Mutations in a minibinder against a Flavobacteriaceae DUF4625 domain-containing protein

Target sequence: MKKTIFLSALVAIGMTFTNCSSDDDGNADTIAPTISIQSPDLNQTYSTDQGNFLGPEIAILTAQGVDNVKMETMTLTVLNSDGTVVFEETRSNNDPDNETILTISDGFETTNAGTYNVIFTATDGSGNTETSNPRTFTYED

Starting binder sequence: MTEYERRRDKFLERVRKDFGDKRAKEAEDSVNNYVEKEGLKWAEENPAAPLAYFDKVYERLEKKAQ

Backbone model:
């Protein structure tokens, strides 16, 4: 057995069989990746100041993209309450042993209390893309 | 010893070597609090997440040492 059950189910559910004719010569790569957000939990709270030498709490933002053929990139984008991008990172898939799964994980931190959203974007090797729903989290004093 | 614990211990040893015992203890407290809040499933199922946390702690230590 490979990965956790939820990963396998996401891959299987994401496939569509709307093709009525046999299209053996070019149809294998029209399926966009799927995204599973692993952190933050919905509405998770973080402190703008932990009261120690590290300062604001680090919010680890993690998602896994899965494609039936090959994952190419994962991007995370953090927006403040005004909708302004305040943080963005991209991970490329350079691991030949893990072609269909790509995880992005990075840390965000701020001293500015407020509501934030992280959005993940997955791209496969053929350029198909999927964008997650925004995942909301907050920084509080 | 779990794979997470091996990675954590290697990271903390690096911090102690580069920044000394006091900073290593502070990093240890930070890492333990992160895992307690986010849960061990992160540390076992998603090795990228704790590694990203270690990298951010190290980055903050480097900035403070400047």
């Amino acid at each position: 057995m490979k990965k956790t059950i939820f990963l396998s189910a996401l891959v299987a559910i994401g496939m569509t069989f709307t093709n009525c004719s046999s299209d053996d010569d070019g149809n294998a790569d029209t399926i966009a990746p799927t995204i599973s957000i692993q952190s933050p939990d919905l509405n998770q709270t973080y402190s703008t100041d932990q009261g120690n030498f590290l300062g604001p709490e680090i919010a680890i933002l993690t998602a896994q993209g899965v494609d039936n053929v090959k994952m190419e990139t994962m991007t995370l984008t953090v927006l403040n309450s005004d909708g302004t991008v305040v943080f963005e990172e991209t991970r490329s898939n350079n691991d030949p042993d893990n072609e269909t799964i790509l995880t992005i994980s990075d840390g965000f931190e701020t001293t500015n209390a407020g509501t934030y959203n992280v959005i993940f974007t997955a791209t496969d090797g053929s350029g198909n893309t999927e964008t997650s729903n925004p995942r909301t989290f907050t920084y509080e004093d | 010893m779990t794979e997470y614990e091996r990675r954590r211990d290697k990271f903390l040893e690096r911090v102690r070597k580069d920044f000394g015992d006091k900073r290593a203890k502070e990093a240890e407290d930070s890492v333990n609090n992160y895992v307690e809040k986010e849960g061990l499933k992160w540390a076992e199922e998603n090795p990228a997440a704790p590694l990203a946390y270690f990298d951010k702690v190290y980055e903050r230590l480097e900035k403070k040492a400047q």

Every structure and outcome here reflects how a computational model sees the interface, and none comes from an experiment.

Design 1. Y34A+K37I+Y53W is predicted to destabilize the complex greatly. In the starting binder, Y34 on helix 2 lies against target I60, and Y53 on helix 4 covers target I58 and I60. Binder K37 rests on target Q44, hydrogen-bonds to the T45 backbone and forms a salt bridge with E57. The mutations remove a ring and a charge while enlarging the other ring. The model cannot place this binder reliably, and no single mutation can be blamed.

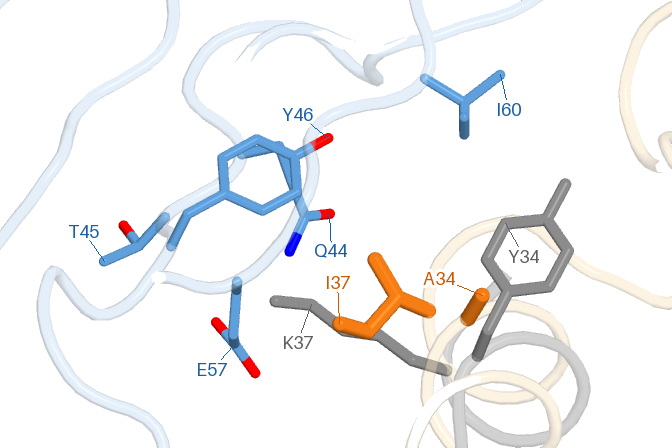
K37I and Y34A near target Q44, T45, Y46, E57 and I60, with old side chains in gray, new ones in orange and target residues in blue. Dashes in these pictures mark polar contacts in a single prediction; some don't hold up in repeat predictions, and the text doesn't count them.

Design 2. With A49F, the prediction is a much less stable complex. The helix 4 alanine only grazes target I60, T62 and S105, whereas phenylalanine lies against target Q38 and T62. Binder E38 gains a hydrogen bond to target Y46, but binder K64 loses its bond to the target F53 backbone. A large ring so close to the target's strands may force the binder to sit differently.

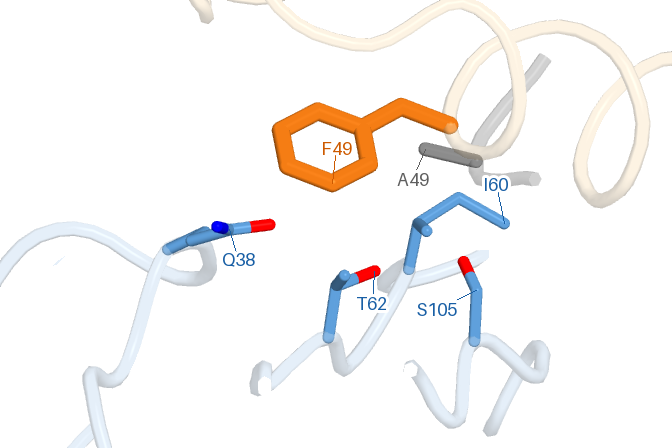
A49F beside target Q38, I60, T62 and S105.

Design 3. R23V+K37N+A49N is also predicted to destabilize the complex severely. Binder N49 meets target I60 and hydrogen-bonds to T62, and the backbone of binder A48 bonds to target S105. On helix 2, however, the shorter V23 no longer reaches target F53, and N37 keeps none of the lysine's contacts. These losses may outweigh the new bonds, though the larger residue at position 49 could carry its own cost.

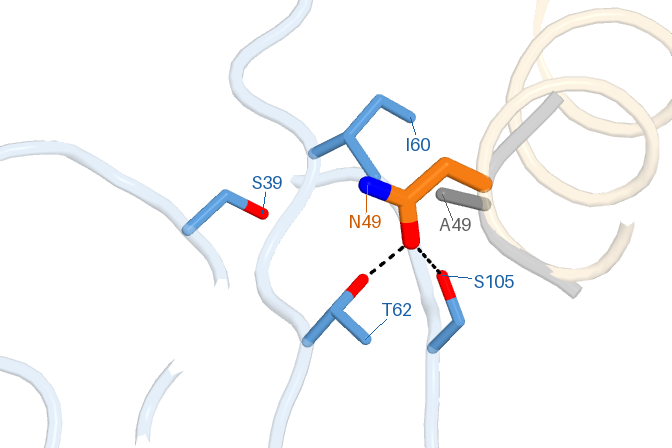
A49N with target S39, I60, T62 and S105.

Design 4. A48H leaves the predicted stability about where it was. The alanine on binder helix 4 sits at the fringe of target T103 and S105, and histidine makes fuller contact with T103. The site appears to have room for the ring but little to reward it with. The starting sequence remains the working design.

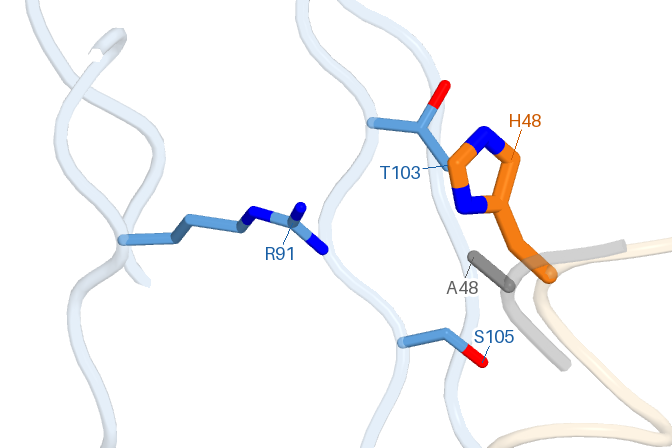
A48H near target R91, T103 and S105.

Design 5. A large predicted destabilization follows from E26S+K37R+K64H. Binder R37 preserves the hydrogen bond to target T45 and the salt bridge with E57, although it leaves Q44. The other changes center on target F53, an aromatic loop residue: binder S26 loses contact with it, H64 merely brushes it without the lysine's backbone hydrogen bond, and L61 comes away too. Uncovering this ring is a plausible cause, but the arginine's effect cannot be separated out.

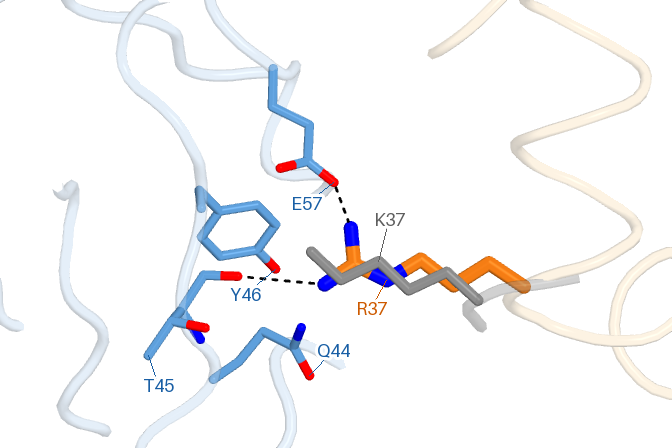
K37R among target Q44, T45, Y46 and E57.

Design 6. A52L is predicted to destabilize the complex. Alanine on binder helix 4 rests against target S105, and leucine extends that contact to I60 and D106. Binder Y34 and S30 find new partners, while binder K56 loses its contact with target G107. Despite the added contacts, the larger side chain may keep the helix from settling closely against this strand.

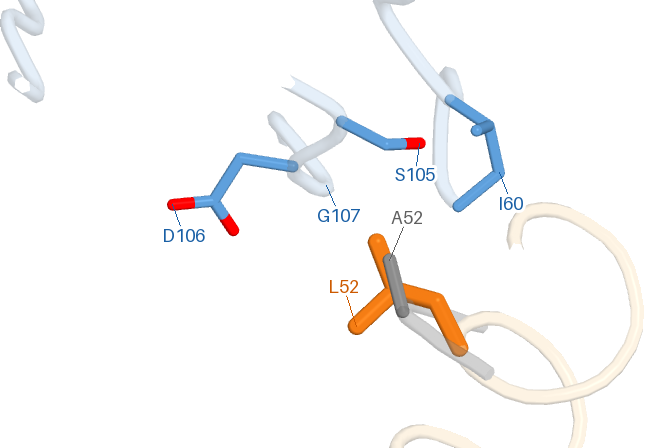
A52L next to target I60, S105, D106 and G107.

Design 7. The model predicts that N46K makes the complex less stable. From the loop between binder helices 3 and 4, asparagine hydrogen-bonds to target Q38, whereas lysine hardly reaches it. New contacts from binder Y34 to target Y46 and the I60 backbone, and from binder V57 to target L54, do not compensate. A short amide probably suits this spot better than a long, flexible chain.

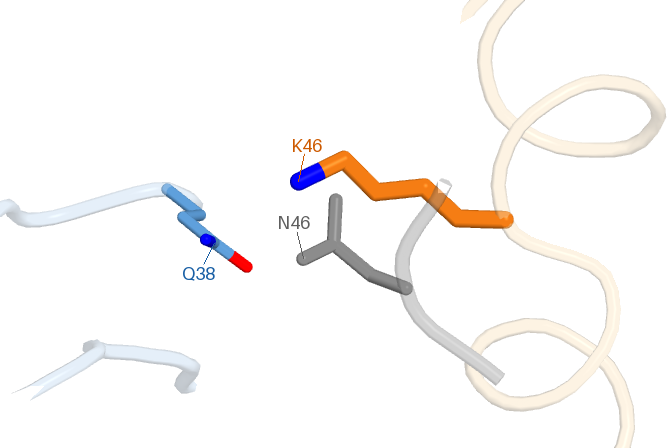
N46K and target Q38.

Design 8. Y53V is predicted to destabilize the complex sharply. The binder's tyrosine spans target I58 and I60, and with valine the model finds no dependable binding arrangement. Valine is hydrophobic, but it is too short to cover the same surface and is less favorable in a helix. Since this mutation stands alone, it marks binder position 53 as a likely anchor.

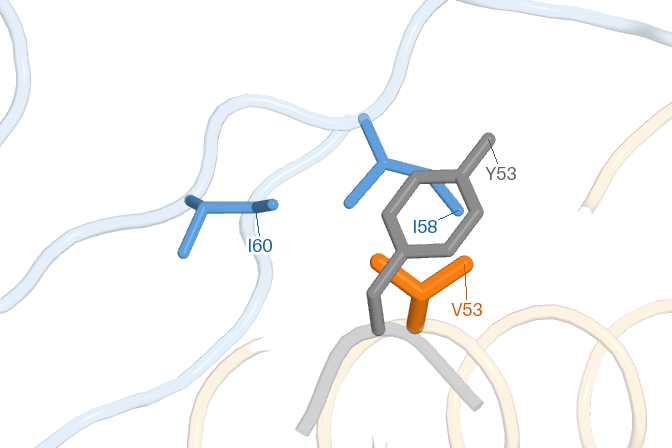
Y53V beside target I58 and I60.

Design 9. E45R is predicted to stabilize the complex. Glutamate on binder helix 3 has no lasting contact with the target, while arginine lies along target Q38. Binder N46 gains a hydrogen bond to target T103, and binder Y34 bonds to the backbone of target I58 and I60. Longer reach may explain the gain, and reversing the charge could also suit this acidic target, although the arginine forms no salt bridge with it. E45R enters the working design.

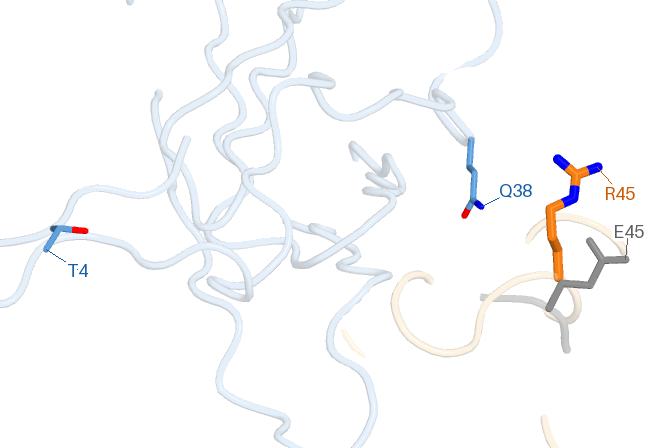
E45R with target T4 and Q38.

Design 10. Adding M1Q+E26D+V57I is predicted to destabilize the complex relative to the new working design. Binder position 1 stays clear of the target in both forms. On helix 4, I57 presses more fully against target L54 than valine does, and binder L61 joins it. The shorter D26, however, only skims target N52, F53 and L54, where glutamate lies against F53. That loosening may be the cost, though it is not tested alone.

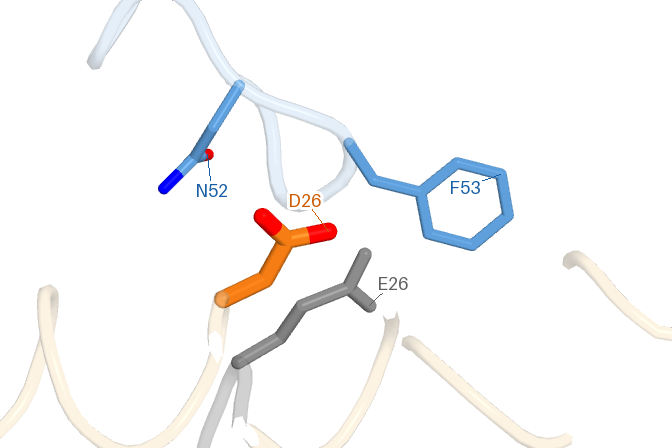
E26D near target N52 and F53.

Design 11. For E26K+A49G+K64R, the predicted destabilization is large. Binder K26 hydrogen-bonds to the target N52 backbone and R64 keeps the bond to the F53 backbone, but neither retains its predecessor's packing against target F53. Binder G49 makes the same faint contacts as alanine and may loosen helix 4. Binder Y34 also loses its bonds to the target backbone, and W42 leaves target I60. Any of the mutations could contribute.

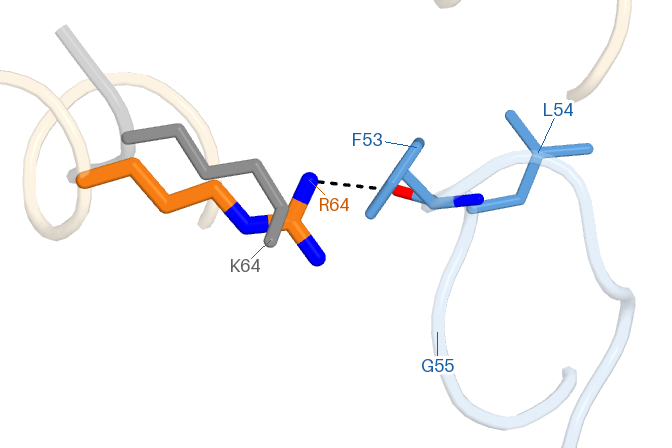
K64R beside target F53, L54 and G55.

Design 12. A43V is predicted to stabilize the complex. Neither alanine nor valine at this helix 3 position makes a persistent target contact. The neighboring binder W42 shifts from target I60 to Q38 and S39, and binder Y34 gives up its bonds to the backbone of target I58 and I60. Valine may act through the binder's internal packing, but the contacts do not clearly explain the gain. The working design now carries A43V+E45R.

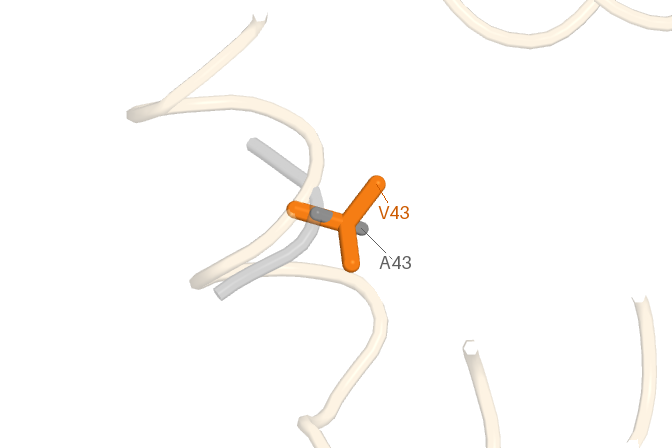
A43V, with no target residue close enough to be drawn.

Design 13. On its own, Y53F is predicted to destabilize the complex. The binder's phenylalanine still covers target I58 and I60, so removing the hydroxyl has no obvious local cost. Elsewhere, binder E26 moves from target F53 to N52, K37 leaves target Q44, and W42 leaves target S39. Binder S30 and N33 gain hydrogen bonds to target Q50 and E57, respectively. These mixed shifts leave the cause uncertain.

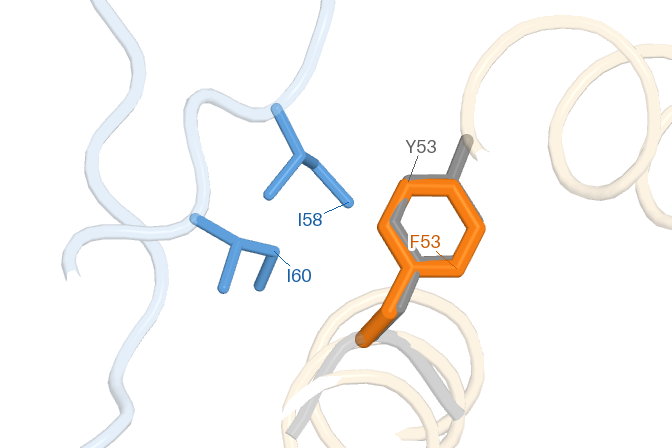
Y53F against target I58 and I60.

Design 14. R23L+A49S+Y53R is predicted to leave the complex far less stable. The mutations shorten the binder side chain that meets target F53, add a hydroxyl near target I60, T62 and S105, and replace the ring over target I58 and I60 with a charged chain. No trustworthy placement emerges. Losing the ring would fit the Y53V result, but the accompanying mutations may matter too.

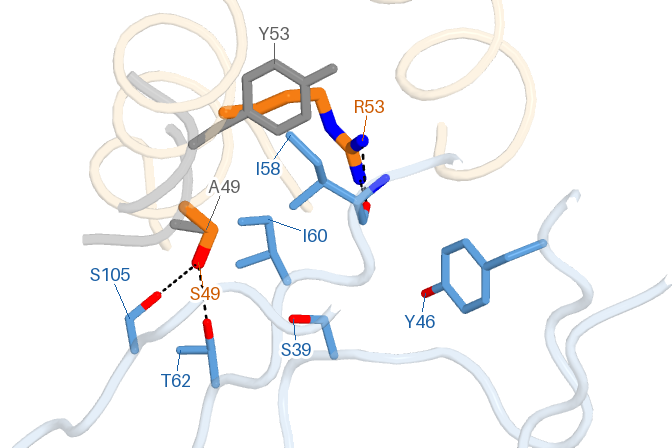
Y53R and A49S with target S39, Y46, I58, I60, T62 and S105.

Design 15. Together, Y34W+Y53F+R60I are predicted to stabilize the complex. Binder W34 keeps an aromatic ring on target I60, and binder F53 covers target I58 and I60. On helix 4, binder R60 had hydrogen-bonded to the backbone of target L54 and P56 and paired with E109. Isoleucine gives up those polar bonds and sits against target L54, I58 and E109. Binder S30 also bonds to target Q50, and A52 reaches target D106. A more continuous hydrophobic face may be the benefit. Because Y53F alone is unfavorable, the gain seems to need one or both of its partners. The whole set joins the working design.

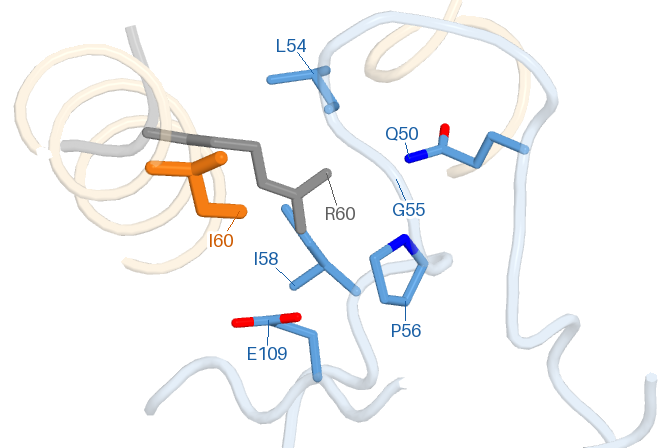
R60I among target Q50, L54, G55, P56, I58 and E109.

Design 16. K37W is predicted to destabilize the complex heavily. The binder's lysine hydrogen-bonds to the target T45 backbone and pairs with E57, and with tryptophan the model cannot settle on a bound position. The bulky, uncharged ring cannot replace the salt bridge and probably fits this polar site poorly. The mutation is not kept.

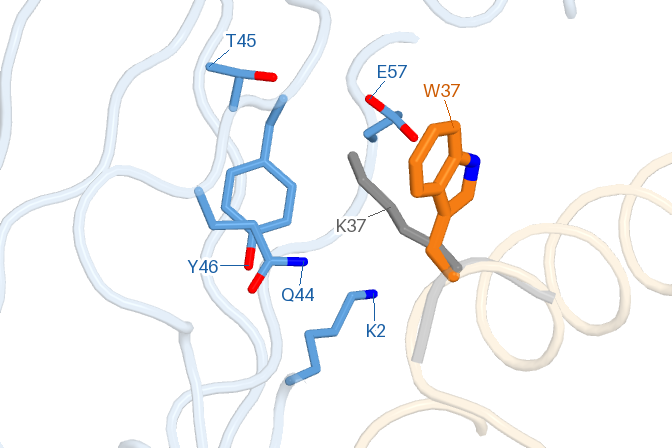
K37W laid onto the working design's pose, with target K2, Q44, T45, Y46 and E57.

The best sequence overall is design 15, which carries Y34W+A43V+E45R+Y53F+R60I. Its complex is predicted to be far more stable than the starting one, and its interface is modelled with confidence.

Final binder sequence: MTEYERRRDKFLERVRKDFGDKRAKEAEDSVNNWVEKEGLKWVERNPAAPLAFFDKVYEILEKKAQ

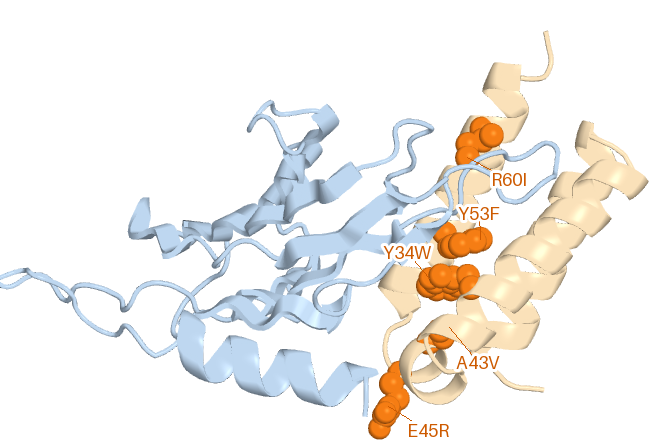
The whole final complex, with the target in pale blue, the binder in pale orange and the side chains that differ from the start as orange spheres.

The predictions favor a binder that covers the target's hydrophobic I58 and I60 with aromatic rings at binder positions 34 and 53. Tyrosine is preferred at 53 when nothing else changes, while phenylalanine does well alongside binder W34 and I60. The hydrophobic face continues through binder V57, I60 and L61 onto target L54. Target F53 is best kept enclosed by long side chains, here binder R23, L61 and K64. Designs that alter binder 23, 26 or 64 all fare worse, though each includes other mutations.

Around this core, the predictions favor lysine at binder 37 for target E57 and the T45 backbone, and asparagine over lysine at binder 46. Arginine at 45 and valine at 43 each help on helix 3. Binder 49 and 52 face the target's strands and do best as alanine among the residues tried, whereas 48 tolerates histidine. The changes to avoid are added bulk at 49 or 52, loss of the ring at 53, and replacement of K37, even when a mutation appears to bring new contacts.